# Design review: a nanobody against a DUF3788 domain-containing protein

The starting design is a 126-residue nanobody (VHH) with no dependable predicted placement on its target, a DUF3788 domain-containing protein from the Terrabacteria group.

Target sequence: MLAERIDALYDMDRIWDSGGKGWSYELKWRRGGKTLCALYAKEDSIGFMVILGKAEREKFEALRGGFSPQIWAVYDAARTYHDGKWIMFEPTDESLFDDFMRLLAIKRRLNRKSR

Starting design: QVQLQESGGGLVQAGGSLRLSCAASGSILRPVISGWYRQAPGKEREFVAGIDFLGDTDYADSVKGRFTISRDNAKNTVYLQMNSLKPEDTAVYYCAVSKSFYYFRGIDNEDSYDYWGQGTQVTVSS

Folding the sequences together gives this model.
Amino acid sequence: MLAERIDALYDMDRIWDSGGKGWSYELKWRRGGKTLCALYAKEDSIGFMVILGKAEREKFEALRGGFSPQIWAVYDAARTYHDGKWIMFEPTDESLFDDFMRLLAIKRRLNRKSR
Amino acid sequence: QVQLQESGGGLVQAGGSLRLSCAASGSILRPVISGWYRQAPGKEREFVAGIDFLGDTDYADSVKGRFTISRDNAKNTVYLQMNSLKPEDTAVYYCAVSKSFYYFRGIDNEDSYDYWGQGTQVTVSS
């Protein structure tokens, strides 16, 4: 479901790996040495991770009214490391999935014009 | 339910200007894309201009440099400023929005848009 939405918008490699740190599985979307996002899974839970670099954070911050409060709560609590701000969501339903797609569009542009 | 209400159409002389407005109400507060289309009598509806939630814009070649799309998020309203109007700009102008990227096919593709206004007539006299 979330993976299908990502695949519909982005033609990228999917890389499976062990999840580590309490997760069973990790699925990354990658192209050209860059990671768009990752999904994590364990028994009854999923995680959705996006890492925002400085320029991407500036774009996101400029859109404060454009995302639901739950997105901003997780963003504001997340740590920033040398490679970016690591933002992990643990959704319990699909209510945030449209916001997740908006977040991905900040990181990587969709095709703008039809063929 | 999203309801779109266009306004600002009317009769104007060639070389004149009009500003169209499209106010959204209902459940949508932050569309991911918004666009303007137009349809002249006997012709297919065509893309005019689009703007995404990041503020990036696209225009049909026939209106570049003359028309400007913009958005006021506080009023949940999209505008089309039309300058240097020509008789060939005469058409019914429709606004359209989408709430998500679920069916996104490009900002200039009608299938990317979930909701459509009723249209407003723009008539440009010589």
């Amino acid at each position: 479901m979330l993976a299908e939405r990502i695949d519909a918008l982005y033609d990228m490699d999917r890389i499976w790996d062990s999840g580590g740190k309490g997760w069973s599985y990790e699925l990354k979307w990658r192209r050209g040495g860059k990671t768009l996002c990752a999904l994590y899974a364990k028994e009854d839970s999923i995680g959705f991770m996006v890492i925002l670099g400085k320029a991407e954070r500036e774009k996101f911050e400029a859109l404060r009214g454009g995302f639901s409060p739950q997105i901003w709560a997780v963003y504001d609590a997340a740590r920033t490391y040398h490679d970016g701000k690591w933002i992990m969501f643990e959704p319990t339903d699909e209510s945030l999935f449209d916001d997740f797609m908006r977040l991905l569009a900040i990181k990587r542009r969709l095709n703008r014009k039809s063929r | 339910q999203v309801q779109l209400q266009e306004s600002g159409g009317g009769l104007v002389q060639a070389g004149g200007s009009l500003r169209l407005s499209c106010a959204a109400s209902g459940s949508i507060l932050r569309p991911v894309i918004s666009g303007w289309y137009r349809q002249a009598p006997g012709k297919e509806r065509e893309f005019v201009a689009g703007i995404d939630f990041l503020g990036d814009t696209d225009y049909a070649d026939s209106v570049k440099g003359r028309f400007t799309i913009s958005r006021d998020n506080a009023k949940n309203t999209v505008y089309l400023q039309m300058n240097s109007l020509k008789p060939e700009d005469t058409a019914v102008y429709y606004c359209a929005v989408s709430k998500s990227f679920y069916y996104f096919r490009g900002i200039d593709n009608e299938d990317s848009y979930d909701y459509w206004g009723q249209g407003t007539q723009v008539t440009v006299s010589s």

Every structure and effect described here rests on a computed prediction of the interface, not a measurement. Residues are numbered sequentially along each chain, not by an antibody scheme, and all substitutions are in the binder.

## CDR3 and its neighboring loops

What K99Q/F101Y/Y102E in CDR3 does to predicted binding is strengthen it greatly, and this mutant becomes the current lead. A defined pose appears, with binder Q99 making a backbone hydrogen bond to target R102 and binder Y101 lying against target L9, M101, A105 and L110, a nonpolar patch suited to a ring. Binder E102 sits near target D98, a potentially repulsive pairing. Removing lysine's positive charge near target R102 may help, but no substitution is isolated.

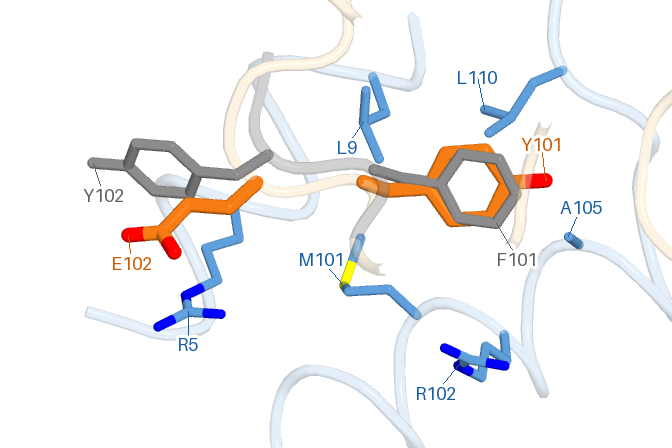
Binder F101Y and Y102E, with old side chains gray and new ones orange, beside target L9, M101, R102, A105 and L110 in blue. These views use one predicted model apiece and draw its polar contacts as dashes; only those that persist from model to model count as bonds in the text.

If the current lead is given R30S/G106F, it is predicted to bind far worse. Binder R30, in CDR1, rests against target G66 and F67, hydrogen-bonds to the G66 backbone and forms a salt bridge with target D99, while binder G106 grazes target R112 and S114. The mutant has no reliable pose, perhaps because serine lacks reach or phenylalanine crowds the loop.

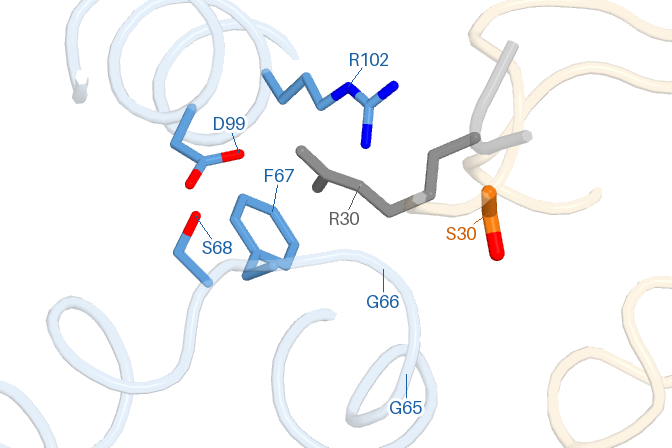
Binder R30S with target G66, F67, D99 and R102.

Against this target, Q99K/G106F/E110D is a far worse predicted binder than the current lead, and its placement is uncertain. Binder E110 has no consistent contact to lose, so suspicion falls more on the lysine restored near target R102 and the lost glycine.

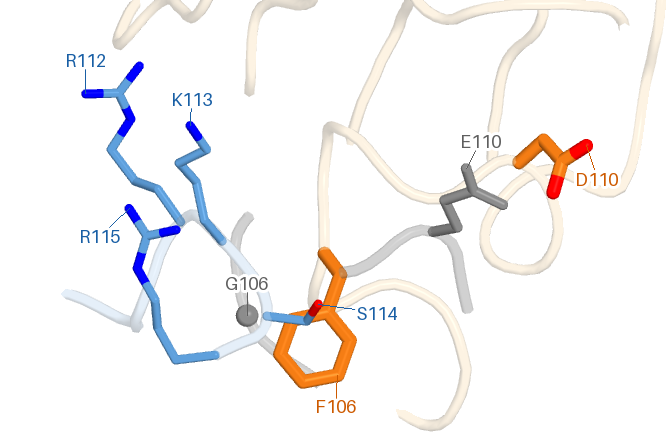
Binder G106F and E110D with target R112, K113, S114 and R115.

Taken as a set, F53Y/L54V/I107W appears to disfavor modelled binding strongly. In the current lead, binder F53 nestles among target L63, R102, A105 and I106, binder L54 meets target I106, and binder I107 lies against target R112, their backbones hydrogen-bonded. The mutant has no settled pose. An added hydroxyl, a shorter side chain or a bulky indole could each upset this fit.

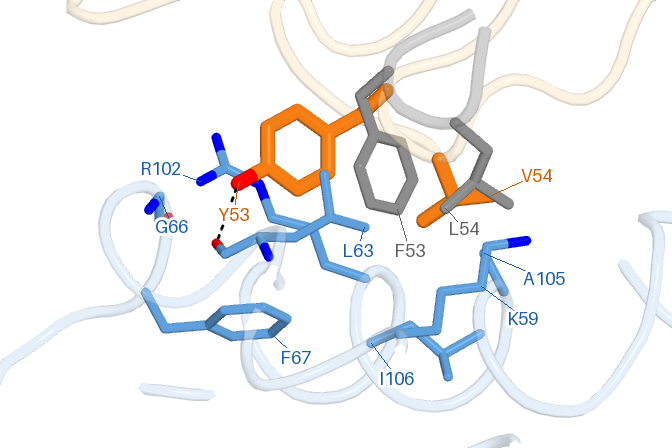
Binder F53Y and L54V with target L63, R102, A105 and I106.

## CDR3 and CDR1 along the target's helices and tail

The predicted effect of V32L/Y101P/G106N is to weaken binding sharply. Binder V32 touches target R102 in the current lead, but the mutant cannot be placed with confidence. Proline removes the ring from the nonpolar patch and constrains the backbone, making it a plausible, unproven cause.

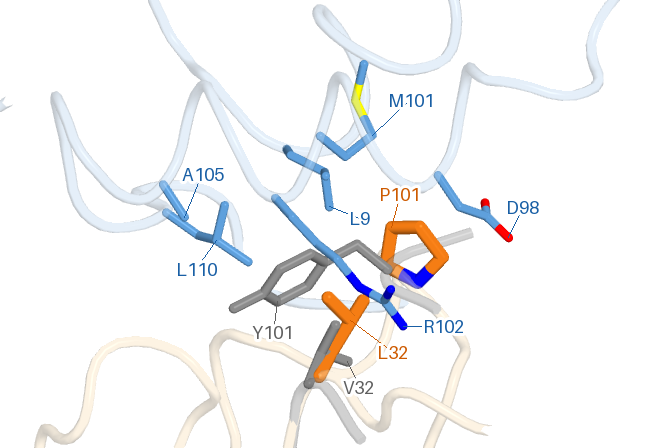
Binder Y101P and V32L with target L9, M101, R102, A105 and L110.

Given P31G/G106N/D108S, the binder is expected to bind far worse. Binder P31 only brushes target R102, and binder G106 and D108 only brush target R112, so the contacts do not explain why the pose is lost. Exchanging proline and glycine residues may alter the shapes the loops prefer.

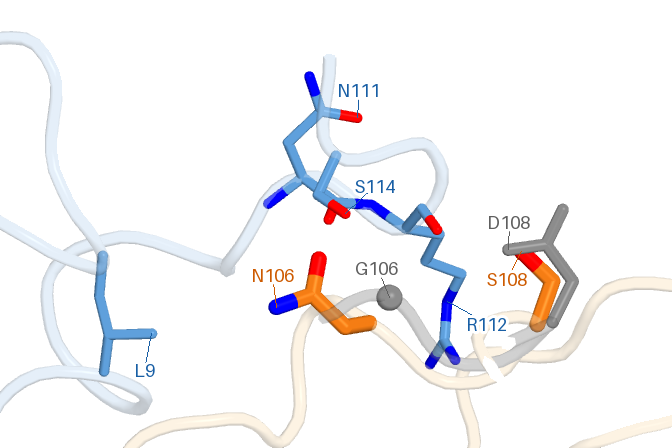
Binder D108S and G106N, laid onto the current lead's pose, with target N111, R112 and S114.

The Q99K/Y101F/I107L mutant is computed to be a much poorer binder than the current lead. It restores the starting residues facing target R102 and the nonpolar patch, and like the starting design it lacks a clear pose. This suggests that binder E102 is insufficient alone, although the leucine change beside target R112 clouds the comparison.

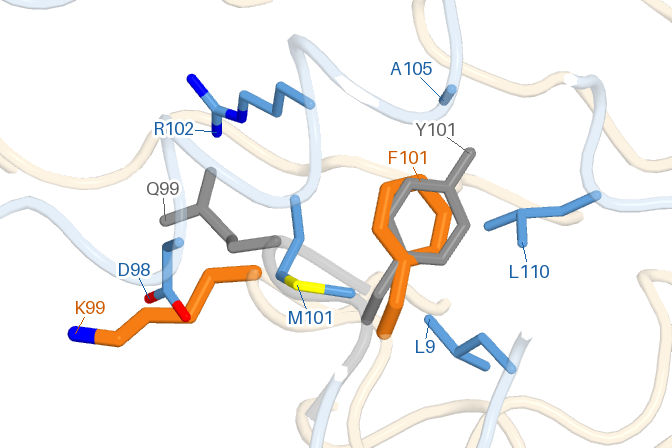
Binder Y101F and Q99K with target L9, D98, M101 and R102.

Together, Y101H/E102I appear to disfavor predicted binding heavily. Isoleucine removes the negative charge near target D98, yet no convincing pose remains. Histidine, smaller and more polar than tyrosine, may cover target L9, M101, A105 and L110 poorly.

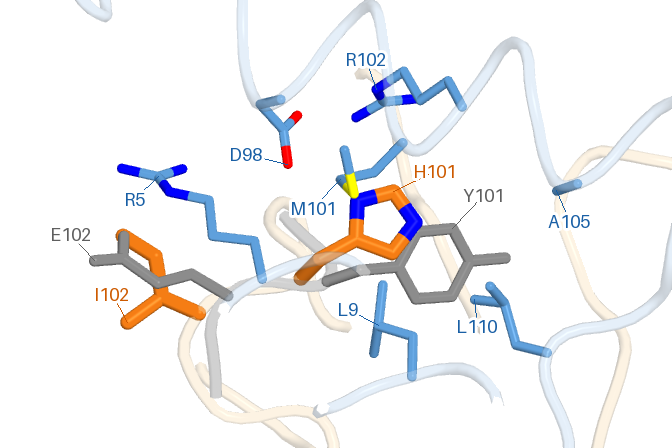
Binder Y101H and E102I with target L9, D98, M101 and L110.

What R30S/I107D does to modelled binding is weaken it greatly, leaving the pose unresolved. Serine again shortens the side chain that lies over target G66 and F67. Aspartate might seem to complement target R112, but it gives up the nonpolar surface that binder I107 sets against that residue.

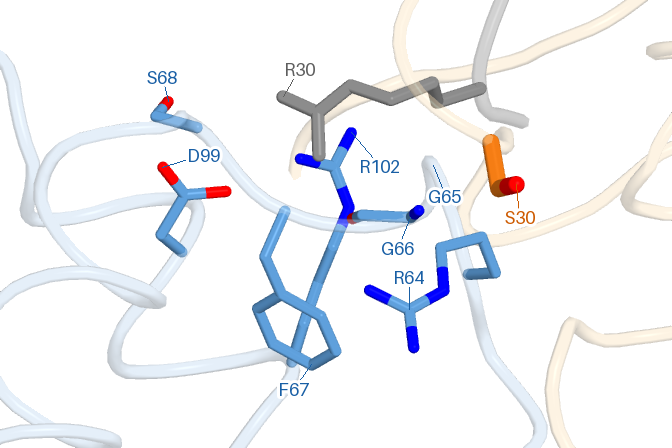
Binder R30S with target G65, G66, F67, D99 and R102.

With Y101I/I107K, the binder is predicted to bind worse, though it keeps a pose. Binder I101 still meets target L9, M101 and L110, trading target A105 for D98 and R102. Binder K107 loses hold of target R112, possibly through charge repulsion. Elsewhere, binder R30 gains a salt bridge to target D98 and binder L54 reaches target A105, while binder V32 leaves target R102. Target D98 loses both its hydrogen bond with binder S100 and its closeness to binder E102.

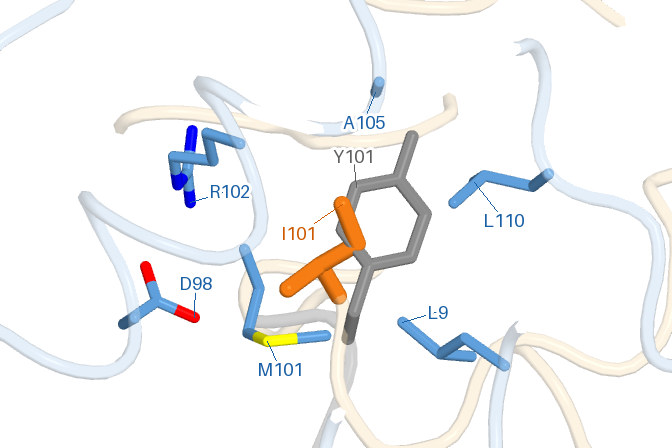
Binder Y101I with target L9, D98, M101, R102 and L110.

## CDR2 and target R112

The D52E/N109Q mutant is a far worse predicted binder than the current lead, with no trustworthy pose. Binder D52 forms a salt bridge with target R112 in the current lead, whereas binder N109 makes no lasting contact. Glutamate keeps the charge, but its extra length may misplace it.

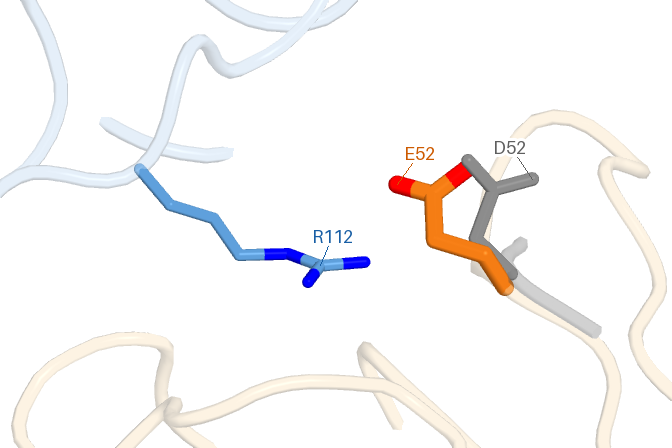
Binder D52E with target R112.

As a group, D52E/T57E/D58W appears to disfavor computed binding. Binder E52 loses the salt bridge and only skims target R109 and N111, consistent with a length mismatch. Binder E57 loses threonine's faint contact with target R112, while binder W58 keeps aspartate's contact there and adds target N111. Binder F53 trades target A105 for G66 and F67, binder L54 gains target R109, and binder E102 moves away from target D98.

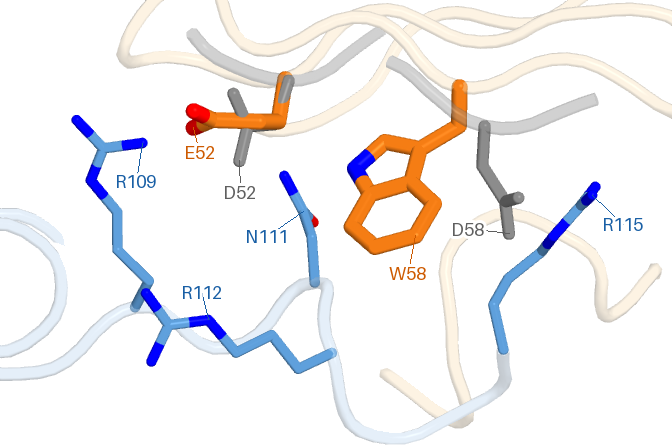
Binder D58W and D52E with target R109, N111, R112 and R115.

## The loops around target L63 to F67 and I106

The predicted effect of R30Y/F104Y is to strengthen binding, and this mutant becomes the current lead. The pose shifts. Binder Y30 gives up the salt bridge to target D99, lies against target L63, G65 and G66, and makes a backbone-to-backbone hydrogen bond with G65. It keeps the backbone hydrogen bond to target R102 without placing a positive charge nearby.

Binder Y104 retains target L9 and L110 and adds a backbone-to-backbone hydrogen bond with target S114. Binder L29 now reaches target G66, F67 and R102, while binder F53 loses target A105. Less repulsion and broader CDR1 packing may explain the gain, but neither substitution is tested alone.

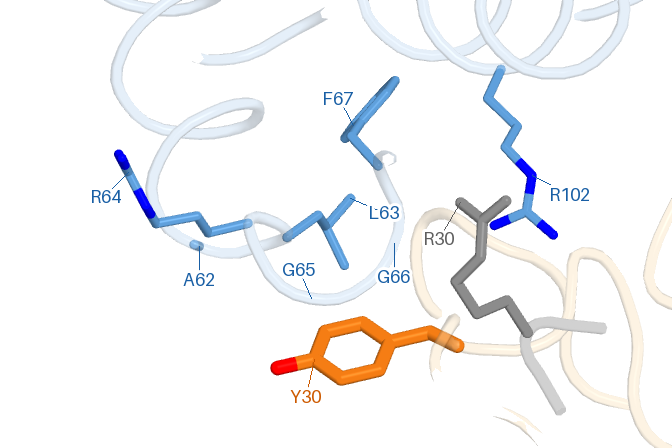
Binder R30Y with target L63, G65, G66, F67 and R102.

If this new lead is given L54I/G106Q/S112Y, it is expected to bind far worse, and its pose becomes uncertain. Binder L54 leans on target A105 and I106, where isoleucine's earlier branch may fit badly. Binder G106 and S112 have no persistent contacts, so any effect from them may be indirect.

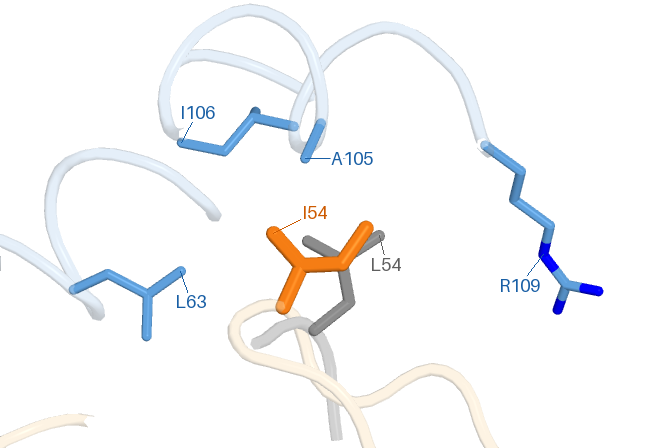
Binder L54I with target L63, A105, I106 and R109.

The L54I/G106Q/I107R mutant is modelled as a much weaker binder than the current lead, without a definite placement. Binder I107 no longer engages the target consistently in this lead. The substitutions shared with the preceding mutant suggest disturbed packing at target A105 and I106, an altered CDR3 shape, or both.

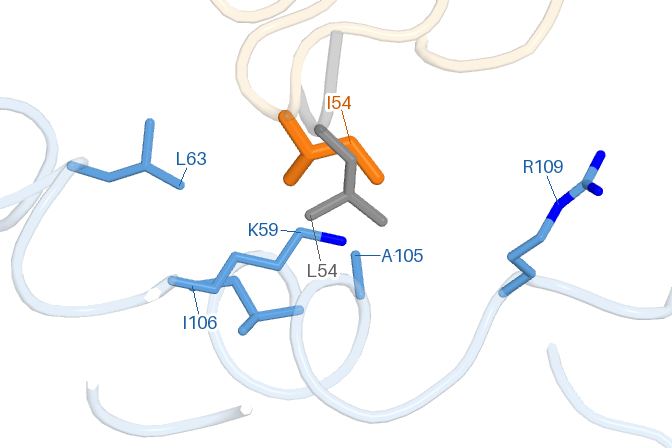
Binder L54I with target K59, L63, A105, I106 and R109.

Taken together, F53Y/Q99F/Y101W appear to disfavor predicted binding strongly, although a pose survives. Binder Y53 gains target A105 and a hydrogen bond to the target R102 backbone, but loses target G66, F67 and I106. Binder F99 keeps the backbone hydrogen bond to target R102, while binder W101 stays on the nonpolar patch but loses that arginine. The lost packing may outweigh the new bond.

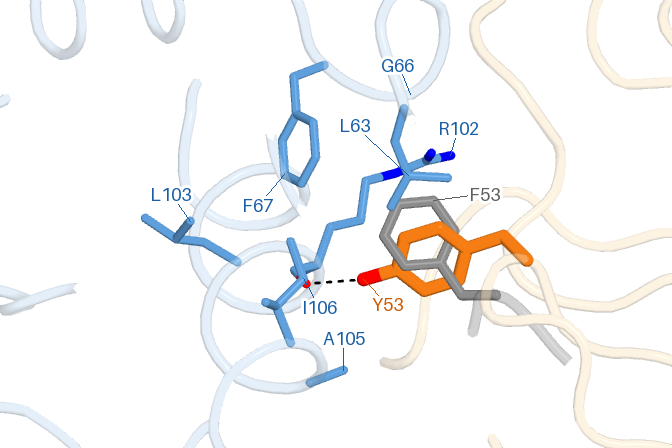
Binder F53Y with target L63, G66, F67, R102, A105 and I106.

## The whole interface

The best design overall carries R30Y/K99Q/F101Y/Y102E/F104Y. It is predicted to bind far better than the starting design, with moderate confidence in its interface.

Final design: QVQLQESGGGLVQAGGSLRLSCAASGSILYPVISGWYRQAPGKEREFVAGIDFLGDTDYADSVKGRFTISRDNAKNTVYLQMNSLKPEDTAVYYCAVSQSYEYYRGIDNEDSYDYWGQGTQVTVSS

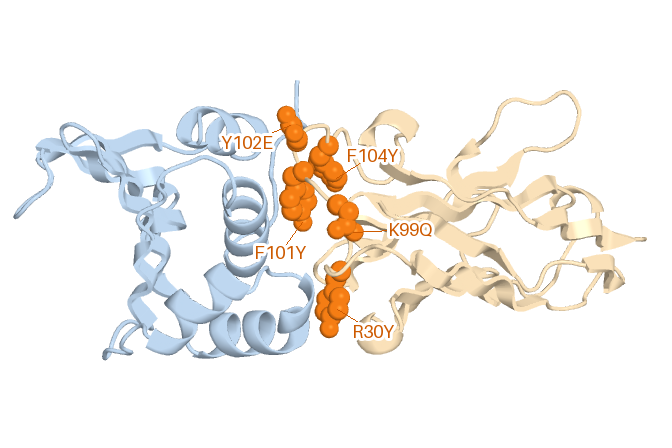
The final complex, with the target pale blue, the binder pale orange and side chains that differ from the start as orange spheres.

The predictions favor a binder that surrounds target R102 with uncharged residues: L29, V32, F53 and Y101 for packing, and Y30 and Q99 for backbone hydrogen bonds. They favor tyrosines at binder 101 and 104 over target L9 and L110, a tyrosine at binder 30 along target L63 to G66, and nonpolar binder F53 and L54 against target I106. Polar support comes from binder D56, salt-bridged to target R109, and binder S100, hydrogen-bonded to target D98. Binder E102 remains near that same aspartate, and its own value is unresolved.

In the binder, the predictions also favor keeping G106, D52 and I107, and avoiding serine at 30, lysine at 99, tyrosine at 53, beta-branched residues at 54 and replacements for Y101. Each caution comes from combined substitutions, so none establishes the effect of a single residue.